Mutational analysis of a minibinder against a bacteriocin immunity protein

The target is a bacteriocin immunity protein.

Target sequence: MAEDEERIIRNKIEEIVNHDEKVNNNPELMEIFRIAYGRRDAGKPIQEVALALDKALAGYISSHNNNVPESILDLHQEVQNLSGI

Starting binder sequence: SKELEEKINRAIGGLGVLIELLFIASPEGEELQEYIKRLLKAKTKKEKLRILRELRRLFRKHSKGFTGEKEIEDKKSIEKVFDELKKELEKKDD

Predicted complex (target, then binder):
């Protein structure tokens, strides 16, 4: 994953957190983002963090069926597209 | 009850999500995920409690090296989910 693709994913997460109240009021989703950012900041390669984020979002979606914010469905797809999953 | 079972399964799934993020691409993480799978498959609260106890022990063993400030915060978040799961599994069910 290139630096441009990481920037796209980060910008999308920040837009979601700043504007989607269904997400920024959801402790579980916010915790997913916090830990992913923390692992990246601690030096984990971006490709590994993106794969873990993909799996975490897939797990969230699978366990919450019709109660998943549209922005999270979009983010999951974008992470997959940009990571070559 | 179905409602309690679904709540427990969602909490187990949430635990698995956090473990995946903390133990990125590691054999330790893969081992912990096997226990998550066993926890989901278990049929009784007594069996789930036994598996949860062993999973918690392994989580603590494998996370001993996570000593940074943010890693300690992450471990606390996961410990909170362990506590909540234990509490839900100990509730009496009609």
């Amino acid at each position: 994953m290139a630096e441009d693709e990481e920037r796209i994913i980060r910008n999308k997460i920040e837009e979601i957190v700043n504007h989607d109240e269904k997400v920024n009021n959801n402790p579980e989703l916010m915790e997913i983002f916090r830990i992913a950012y923390g692992r990246r900041d601690a030096g984990k390669p971006i490709q590994e963090v993106a794969l873990a984020l993909d799996k975490a979002l897939a797990g969230y979606i699978s366990s919450h069926n019709n109660n998943v914010p549209e922005s999270i469905l979009d983010l999951h797809q974008e992470v997959q597209n940009l990571s070559g999953i | 009850s179905k409602e309690l079972e679904e709540k427990i399964n969602r909490a187990i799934g949430g635990l698995g999500v956090l473990i995946e993020l903390l133990f990125i691409a590691s054999p330790e993480g893969e081992e912990l995920q096997e226990y998550i799978k066993r926890l989901l498959k278990a049929k009784t609260k007594k069996e789930k409690l036994r598996i949860l106890r062993e999973l918690r022990r392994l989580f603590r063993k494998h996370s001993k090296g996570f000593t940074g400030e943010k890693e300690i915060e992450d471990k606390k978040s996961i410990e909170k989910v362990f506590d909540e799961l234990k509490k839900e599994l100990e509730k009496k069910d009609d």

All structures and binding changes described here are computed predictions, not laboratory measurements.

(1) The first variant changes binder Leu21 to Val and Glu73 to Trp. Leu21, in helix 1, sits among target Ile32, Ile35, Ala36, Ala52 and Ala56, while Glu73, in helix 4, forms a salt bridge with target Arg34. Predicted binding is greatly reduced relative to the starting design, which is kept. The variant cannot be placed reliably on the target. Valine may be too short for this hydrophobic pocket, although the bulky tryptophan could also contribute.

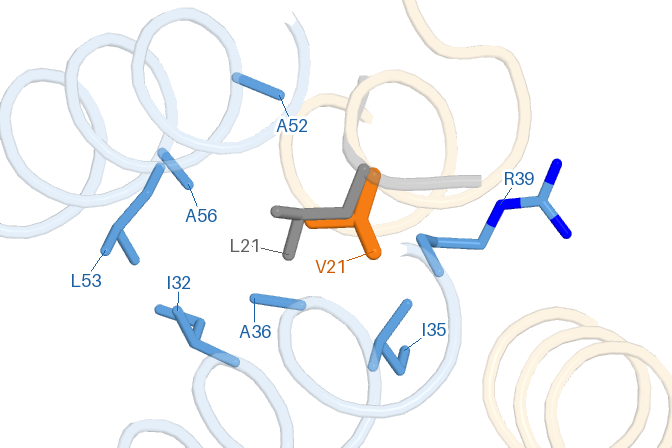
Binder Leu21 to Val, overlaid on the earlier pose near target Ile32, Ile35 and Ala52, with the old side chain gray, the new one orange and target residues blue. The close-ups each come from a single predicted structure, whose polar contacts are dashed; some don't hold up in repeat predictions, and the text doesn't count them.

(2) Binder Arg10 to Asn and Leu22 to Phe both lie in helix 1. Arg10 rests against target His64, and Leu22 meets target Arg39 through packing and a backbone hydrogen bond. The pair reduces predicted binding and is dropped. The binding geometry is uncertain, but asparagine may lack the reach of arginine, or the rigid phenyl ring may fit poorly beside target Arg39.

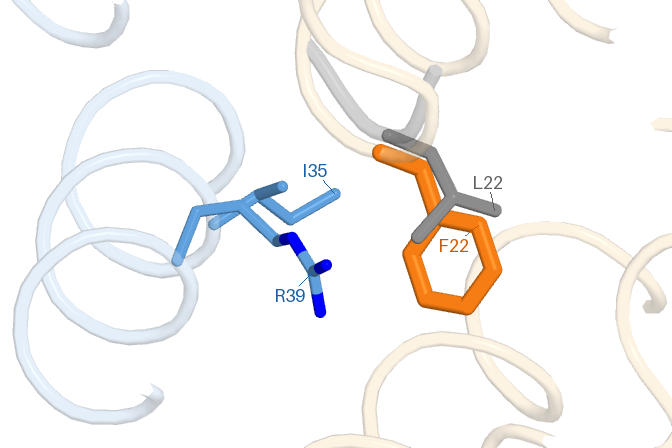
Binder Leu22 to Phe, with target Ile35 and Arg39.

(3) Binder Leu21 to Ser alters the residue in the target's hydrophobic pocket, and Glu73 to Leu replaces a salt-bridge partner of target Arg34. Predicted binding is sharply reduced, so the starting design stands. No dependable complex emerges. A small, polar serine would probably leave the pocket underfilled, though its effect cannot be separated from that of the second mutation.

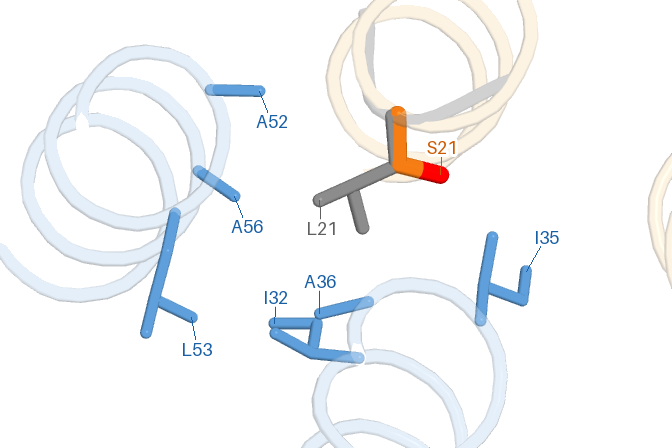
Binder Leu21 to Ser, overlaid on the earlier pose among target Ile32, Ile35, Ala36, Ala52 and Ala56.

(4) This variant combines binder Arg10 to Leu with Ile24 to Phe. Arg10 contacts target His64, and Ile24, in the loop after helix 1, lies against target Arg39, Glu48, Val49 and Ala52. The result is a large reduction in predicted binding, and neither mutation is retained. The binder's position is unresolved. An aromatic ring may be too wide for the site that holds isoleucine.

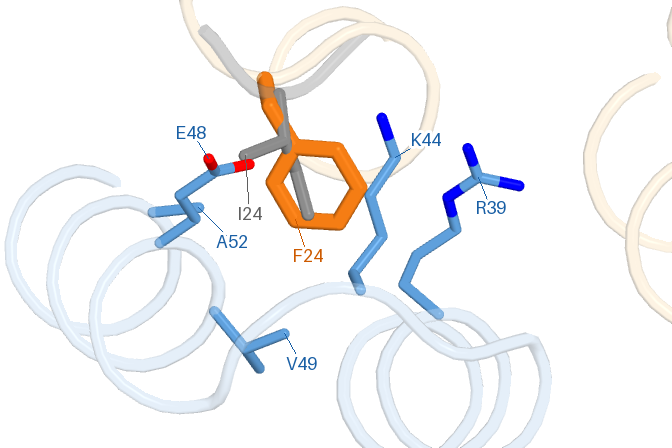
Binder Ile24 to Phe, overlaid on the earlier pose beside target Arg39, Glu48, Val49 and Ala52.

(5) Binder Val17 to Ala is paired with Ala25 to Pro. Val17, in helix 1, touches target Ile32, Ala56 and Gly59, and the loop residue Ala25 touches target Glu48. Predicted binding is greatly improved, making this the best design so far. Ala17 stays against target Ile32 and Ala56, and Pro25 reaches target Leu51 as well as Glu48. Binder Leu18 now engages target Glu31, Ile32 and Ile35, while binder Glu20 loses its salt bridge to target Lys55 and binder Ile24 leaves target Ala52. The smaller alanine may let helix 1 settle more snugly, and proline may stiffen the loop; either could account for the gain.

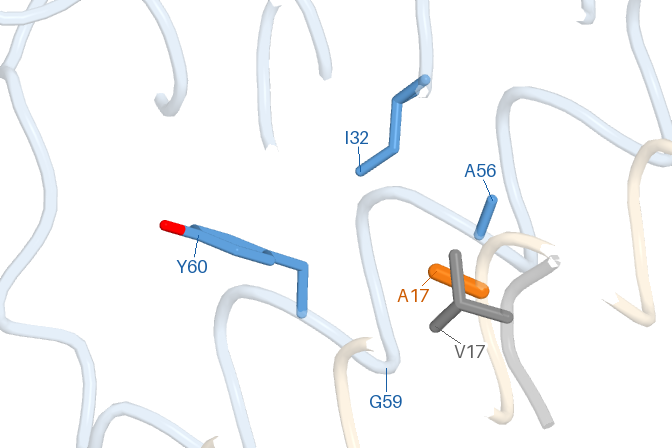
Binder Val17 to Ala, with target Ile32, Ala56, Gly59 and Tyr60.

(6) The next mutations are binder Asn9 to Glu and Leu18 to Met, both in helix 1. Asn9 only grazes target Ser63, whereas Leu18 lies across target Glu31, Ile32 and Ile35. Compared with variant 5, predicted binding is strongly reduced, and the pair is discarded. Glu9 remains peripheral, and Met18 misses target Ile32. A new salt bridge from binder Lys70 to target Asp41 and a hydrogen bond from binder Ser77 to target Arg34 do not compensate. Poorer packing by the flexible methionine is a plausible cause, though the added charge may also matter.

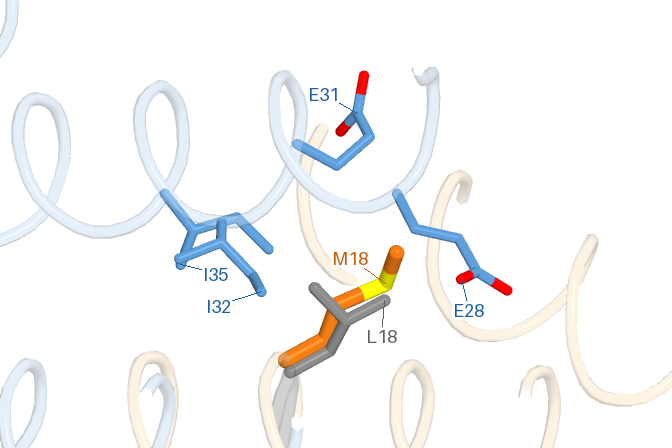
Binder Leu18 to Met, with target Glu28, Glu31, Ile32 and Ile35.

(7) Binder Leu18 to Ile accompanies Ile24 to Glu. In the best design so far, Leu18 contacts target Glu31, Ile32 and Ile35, and Ile24 contacts target Arg39, Lys44, Glu48 and Val49. Predicted binding is much reduced, leaving variant 5 in place. Ile18 retains only target Ile35, and Glu24 shifts to target Leu51, Ala52 and Lys55, forming a salt bridge with the lysine. Binder Glu20, Leu22 and Pro25 also lose packing. The new charge pair appears to be a poor exchange for so much surface contact.

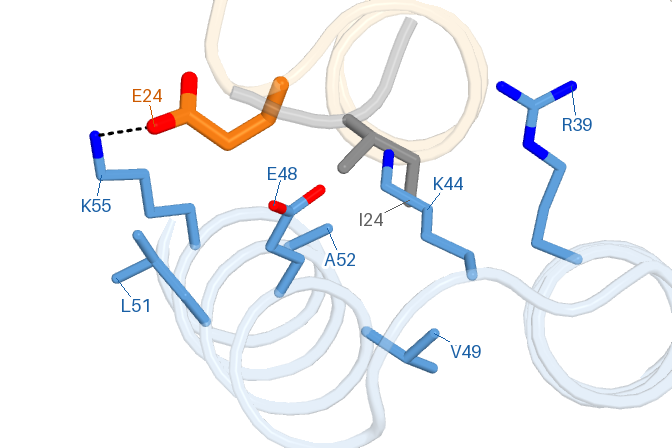
Binder Ile24 to Glu, with target Arg39, Glu48, Val49, Leu51, Ala52 and Lys55.

(8) Binder Glu20 to Arg and Glu71 to Trp replace two acidic residues. Glu20, in helix 1, rests on target Ala52 and Lys55, and Glu71, in helix 4, pairs with target Arg39. Together they greatly reduce predicted binding and are not carried forward. With no trustworthy pose, the explanation is tentative: Arg20 may repel target Lys55, and tryptophan cannot replace the salt bridge.

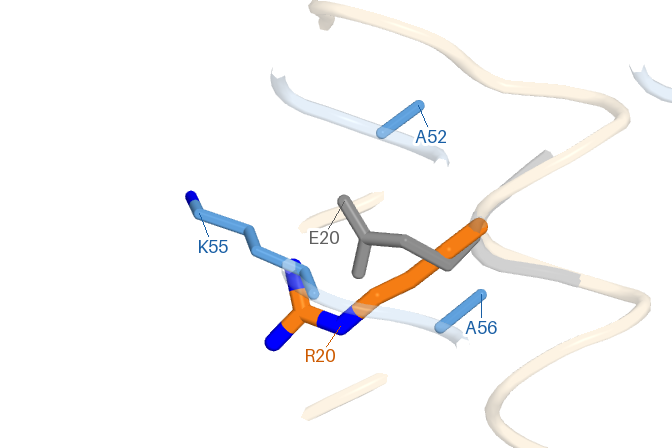
Binder Glu20 to Arg, overlaid on the earlier pose near target Ala52, Lys55 and Ala56.

(9) This variant changes binder Ala11 to Lys and Glu73 to Lys. Ala11, in helix 1, has no consistent partner, while Glu73 forms a salt bridge with target Arg34. Predicted binding is improved, and the variant becomes the best design so far. Lys11 forms a salt bridge with target Glu28, and Lys73 lies against target Arg34 despite their like charges. Binder Ser77 gains packing with target Glu31, and binder Leu22 loses packing with target Arg39. The new bridge may outweigh the repulsion, but neither lysine is tested alone.

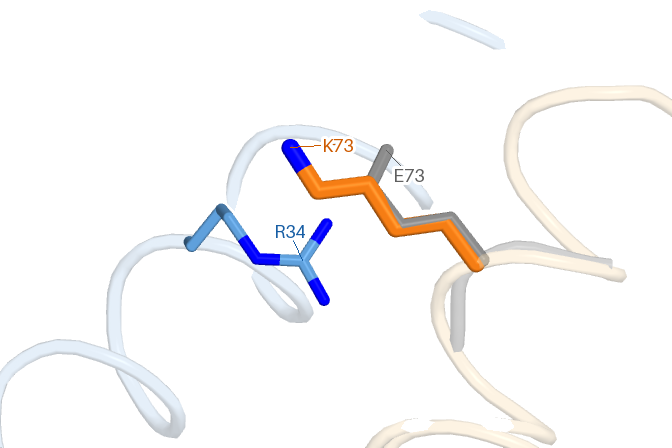
Binder Glu73 to Lys, with target Arg34.

(10) Binder Ile24 to Lys is combined with Asp74 to Gln. Ile24 now sits against target Arg39, Glu48 and Val49, and Asp74, in helix 4, bridges to target Arg34 and touches target Ile35. A large reduction in predicted binding follows, so variant 9 is kept. The complex is poorly defined. Lysine would bring positive charge near target Arg39, and neutral glutamine gives up a salt bridge, so both mutations could be costly.

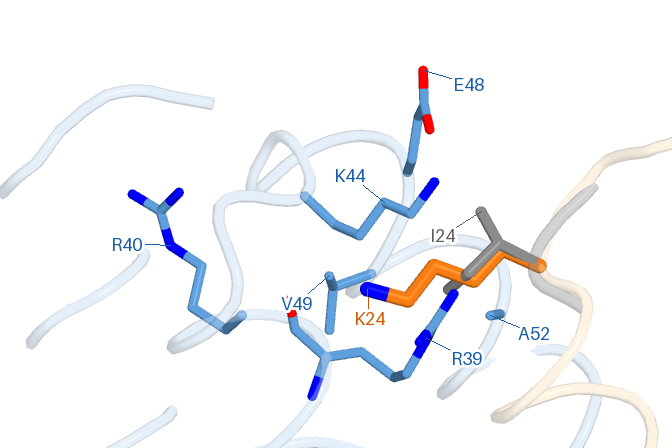
Binder Ile24 to Lys, overlaid on the earlier pose near target Arg39, Lys44, Glu48 and Val49.

(11) Binder Ala17 to Met and Leu18 to Met alter neighbors in helix 1. Ala17 faces target Ile32 and Ala56, and Leu18 covers target Glu31, Ile32 and Ile35. Predicted binding is sharply reduced, and both are set aside. No reliable arrangement is found. A long side chain at position 17 may hold the helix away from the target, and Met18 may pack less well than leucine, as in variant 6.

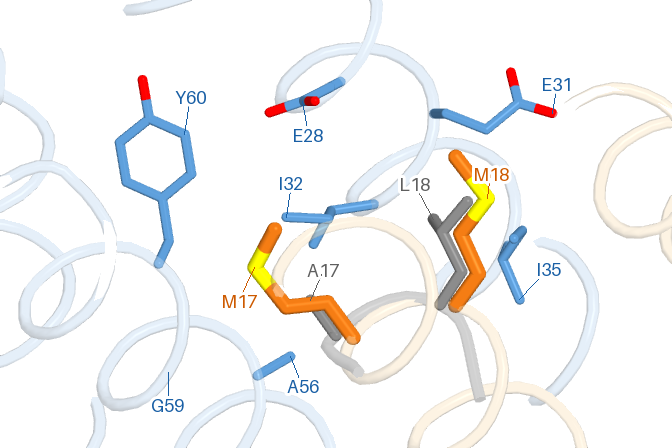
Binder Ala17 to Met and Leu18 to Met, with target Glu31, Ile32, Ile35 and Ala56.

(12) Binder Ile24 to Asp changes the loop contact with target Arg39, Glu48 and Val49, and Asp74 to Thr changes the contact with target Arg34 and Ile35. This pair strongly reduces predicted binding and is not adopted. The new contacts cannot be assigned with confidence. Aspartate offers little nonpolar surface and may repel target Glu48, while threonine cannot form the salt bridge to target Arg34.

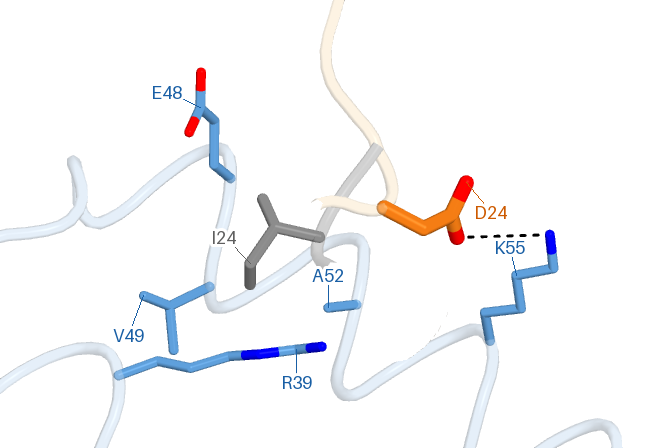
Binder Ile24 to Asp, with target Arg39, Glu48, Val49, Ala52 and Lys55.

(13) The variant carries binder Leu22 to Arg and Lys73 to Trp. The Leu22 backbone hydrogen-bonds to target Arg39, and Lys73 lies beside target Arg34. Predicted binding is greatly reduced, and variant 9 remains the best design so far. The binder adopts a different pose, in which Arg22 pairs with target Asp41 but approaches the like charge of the target's own Arg10, a residue that Trp73 only brushes. The shift suggests that the mutations disfavor the original interface without offering a comparable alternative.

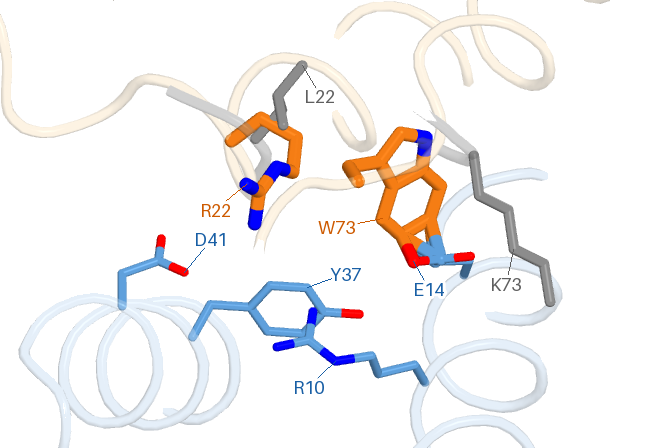
Binder Leu22 to Arg and Lys73 to Trp, with the old binder overlaid on the new pose near target Arg10, Glu14, Tyr37 and Asp41.

(14) Binder Gly14 to Val, in helix 1, comes with Lys70 to Glu, in helix 4. Both original residues make only marginal contact, Gly14 with target Tyr60 and Lys70 with target Asp41. The combination improves predicted binding and is carried forward as the best design so far. Val14 rests against target Glu28 and Tyr60, and Glu70 forms a salt bridge with target Arg34. Valine probably fills space that glycine leaves empty, and glutamate complements a basic part of the target. Their separate contributions are unknown.

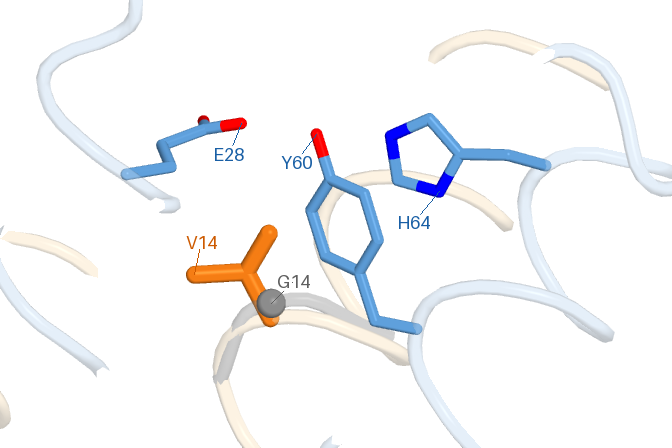
Binder Gly14 to Val, with target Glu28, Tyr60 and His64.

(15) Binder Arg10 to His is paired with Ile24 to Asn. Arg10 leans on target His64, and Ile24 on target Arg39, Glu48 and Val49. Relative to variant 14, predicted binding is reduced, and neither mutation is kept. His10 hydrogen-bonds to target Glu28 and His64 and also touches target Tyr60. Asn24, however, contacts only target Ala52, and binder Pro25 loses target Leu51. The loss of loop packing seems to outweigh the histidine's added contacts.

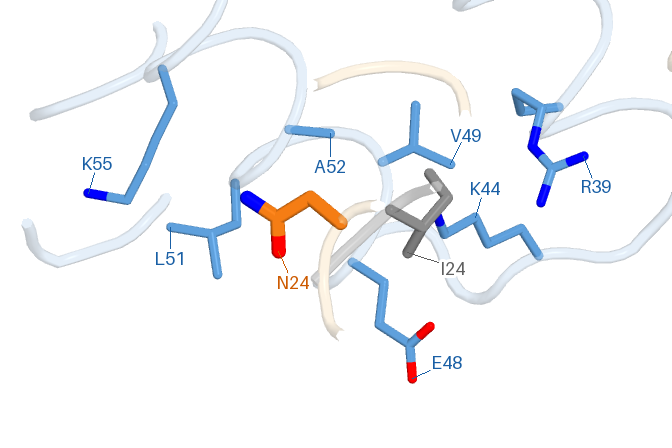
Binder Ile24 to Asn, with target Arg39, Glu48, Val49, Leu51 and Ala52.

(16) Binder Leu18 to Glu and Leu21 to Phe replace two interface leucines. Leu18 contacts target Glu31, Ile32 and Ile35, and Leu21 occupies the pocket lined by target Ile32, Ile35, Ala36, Ala52, Leu53 and Ala56. Predicted binding is much reduced, so variant 14 stands. The prediction settles on no clear pose. Glutamate would place a charge against nonpolar residues and near target Glu31, and phenylalanine may overfill the pocket.

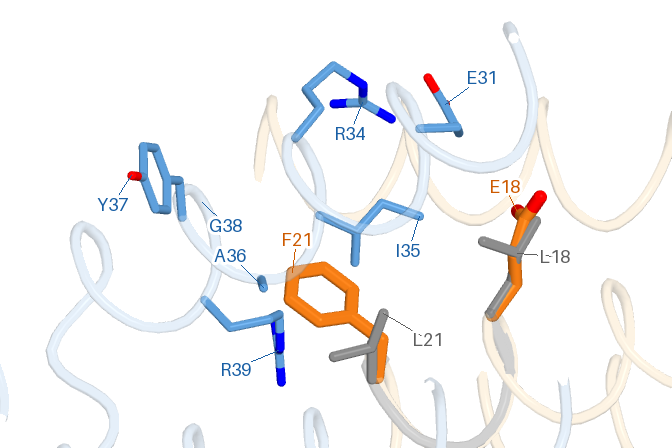
Binder Leu18 to Glu and Leu21 to Phe, overlaid on the earlier pose near target Glu31, Ile35, Ala36 and Arg39.

(17) Binder Ala17 to Leu is combined with Ile24 to Leu. Ala17 touches target Ile32 and Ala56, and Ile24 touches target Arg39, Glu48 and Val49. The variant shows greatly reduced predicted binding and is dropped. Leu17 additionally reaches target Tyr60, but binder Val14, Leu18 and Leu21 lose target Tyr60, Ile32 and Leu53, respectively. Leu24 contacts only target Lys44 and Val49. The larger residue at position 17 probably props the helix away, and the loop site may depend on the shape of isoleucine as well as its hydrophobicity.

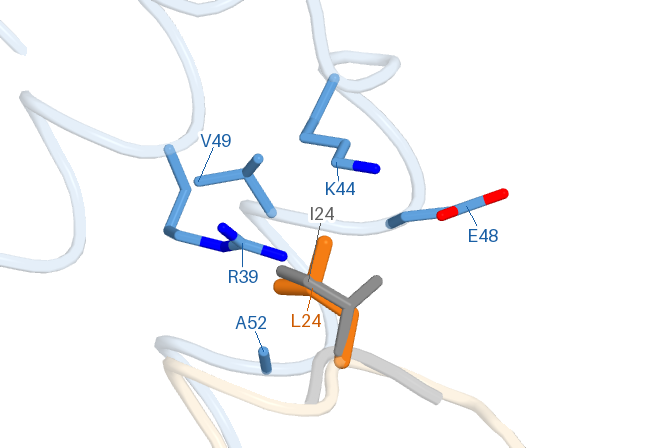
Binder Ile24 to Leu, with target Arg39, Lys44, Glu48, Val49 and Ala52.

The best design overall is variant 14, which carries Ala11 to Lys, Gly14 to Val, Val17 to Ala, Ala25 to Pro, Lys70 to Glu and Glu73 to Lys. Its predicted binding is greatly improved over the starting design, and its interface is modelled with confidence.

Final binder sequence: SKELEEKINRKIGVLGALIELLFIPSPEGEELQEYIKRLLKAKTKKEKLRILRELRRLFRKHSKGFTGEEEIKDKKSIEKVFDELKKELEKKDD

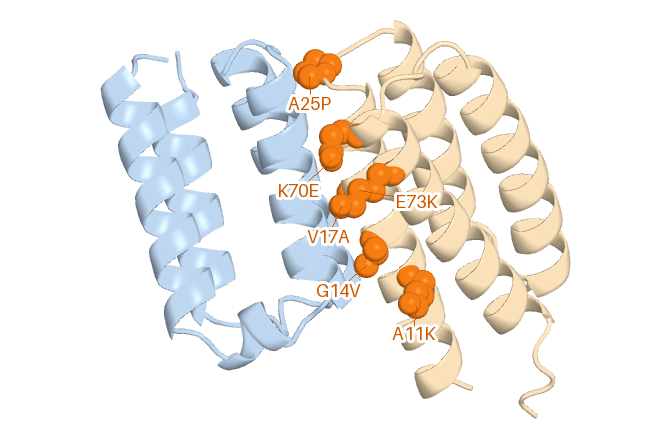
The final complex, with the target pale blue, the binder pale orange and side chains that differ from the start as orange spheres.

Because the mutations come in pairs, preferences at single positions are inferences. The predictions favor a closely fitted hydrophobic face on binder helix 1: leucine at 21 in the pocket around target Ile32, Ala36 and Leu53, leucine at 18 across target Ile32 and Ile35, a small alanine at 17 opposite target Ala56, and valine at 14 against target Tyr60. In the following loop they favor isoleucine at 24 and proline at 25, which together cover target Glu48, Val49 and Leu51.

Around this core, the favored charges are mostly complementary, with binder Lys11 facing target Glu28, binder Glu70 and Asp74 facing target Arg34, and binder Glu71 facing target Arg39. An acid at binder position 73 appears dispensable. The predictions argue against bulky residues at binder position 17, against removing the acids at 71 and 74, and against replacing Leu18, Leu21 or Ile24, even with similar hydrophobic side chains. They also disfavor gaining a salt bridge or hydrogen bond at the expense of core packing.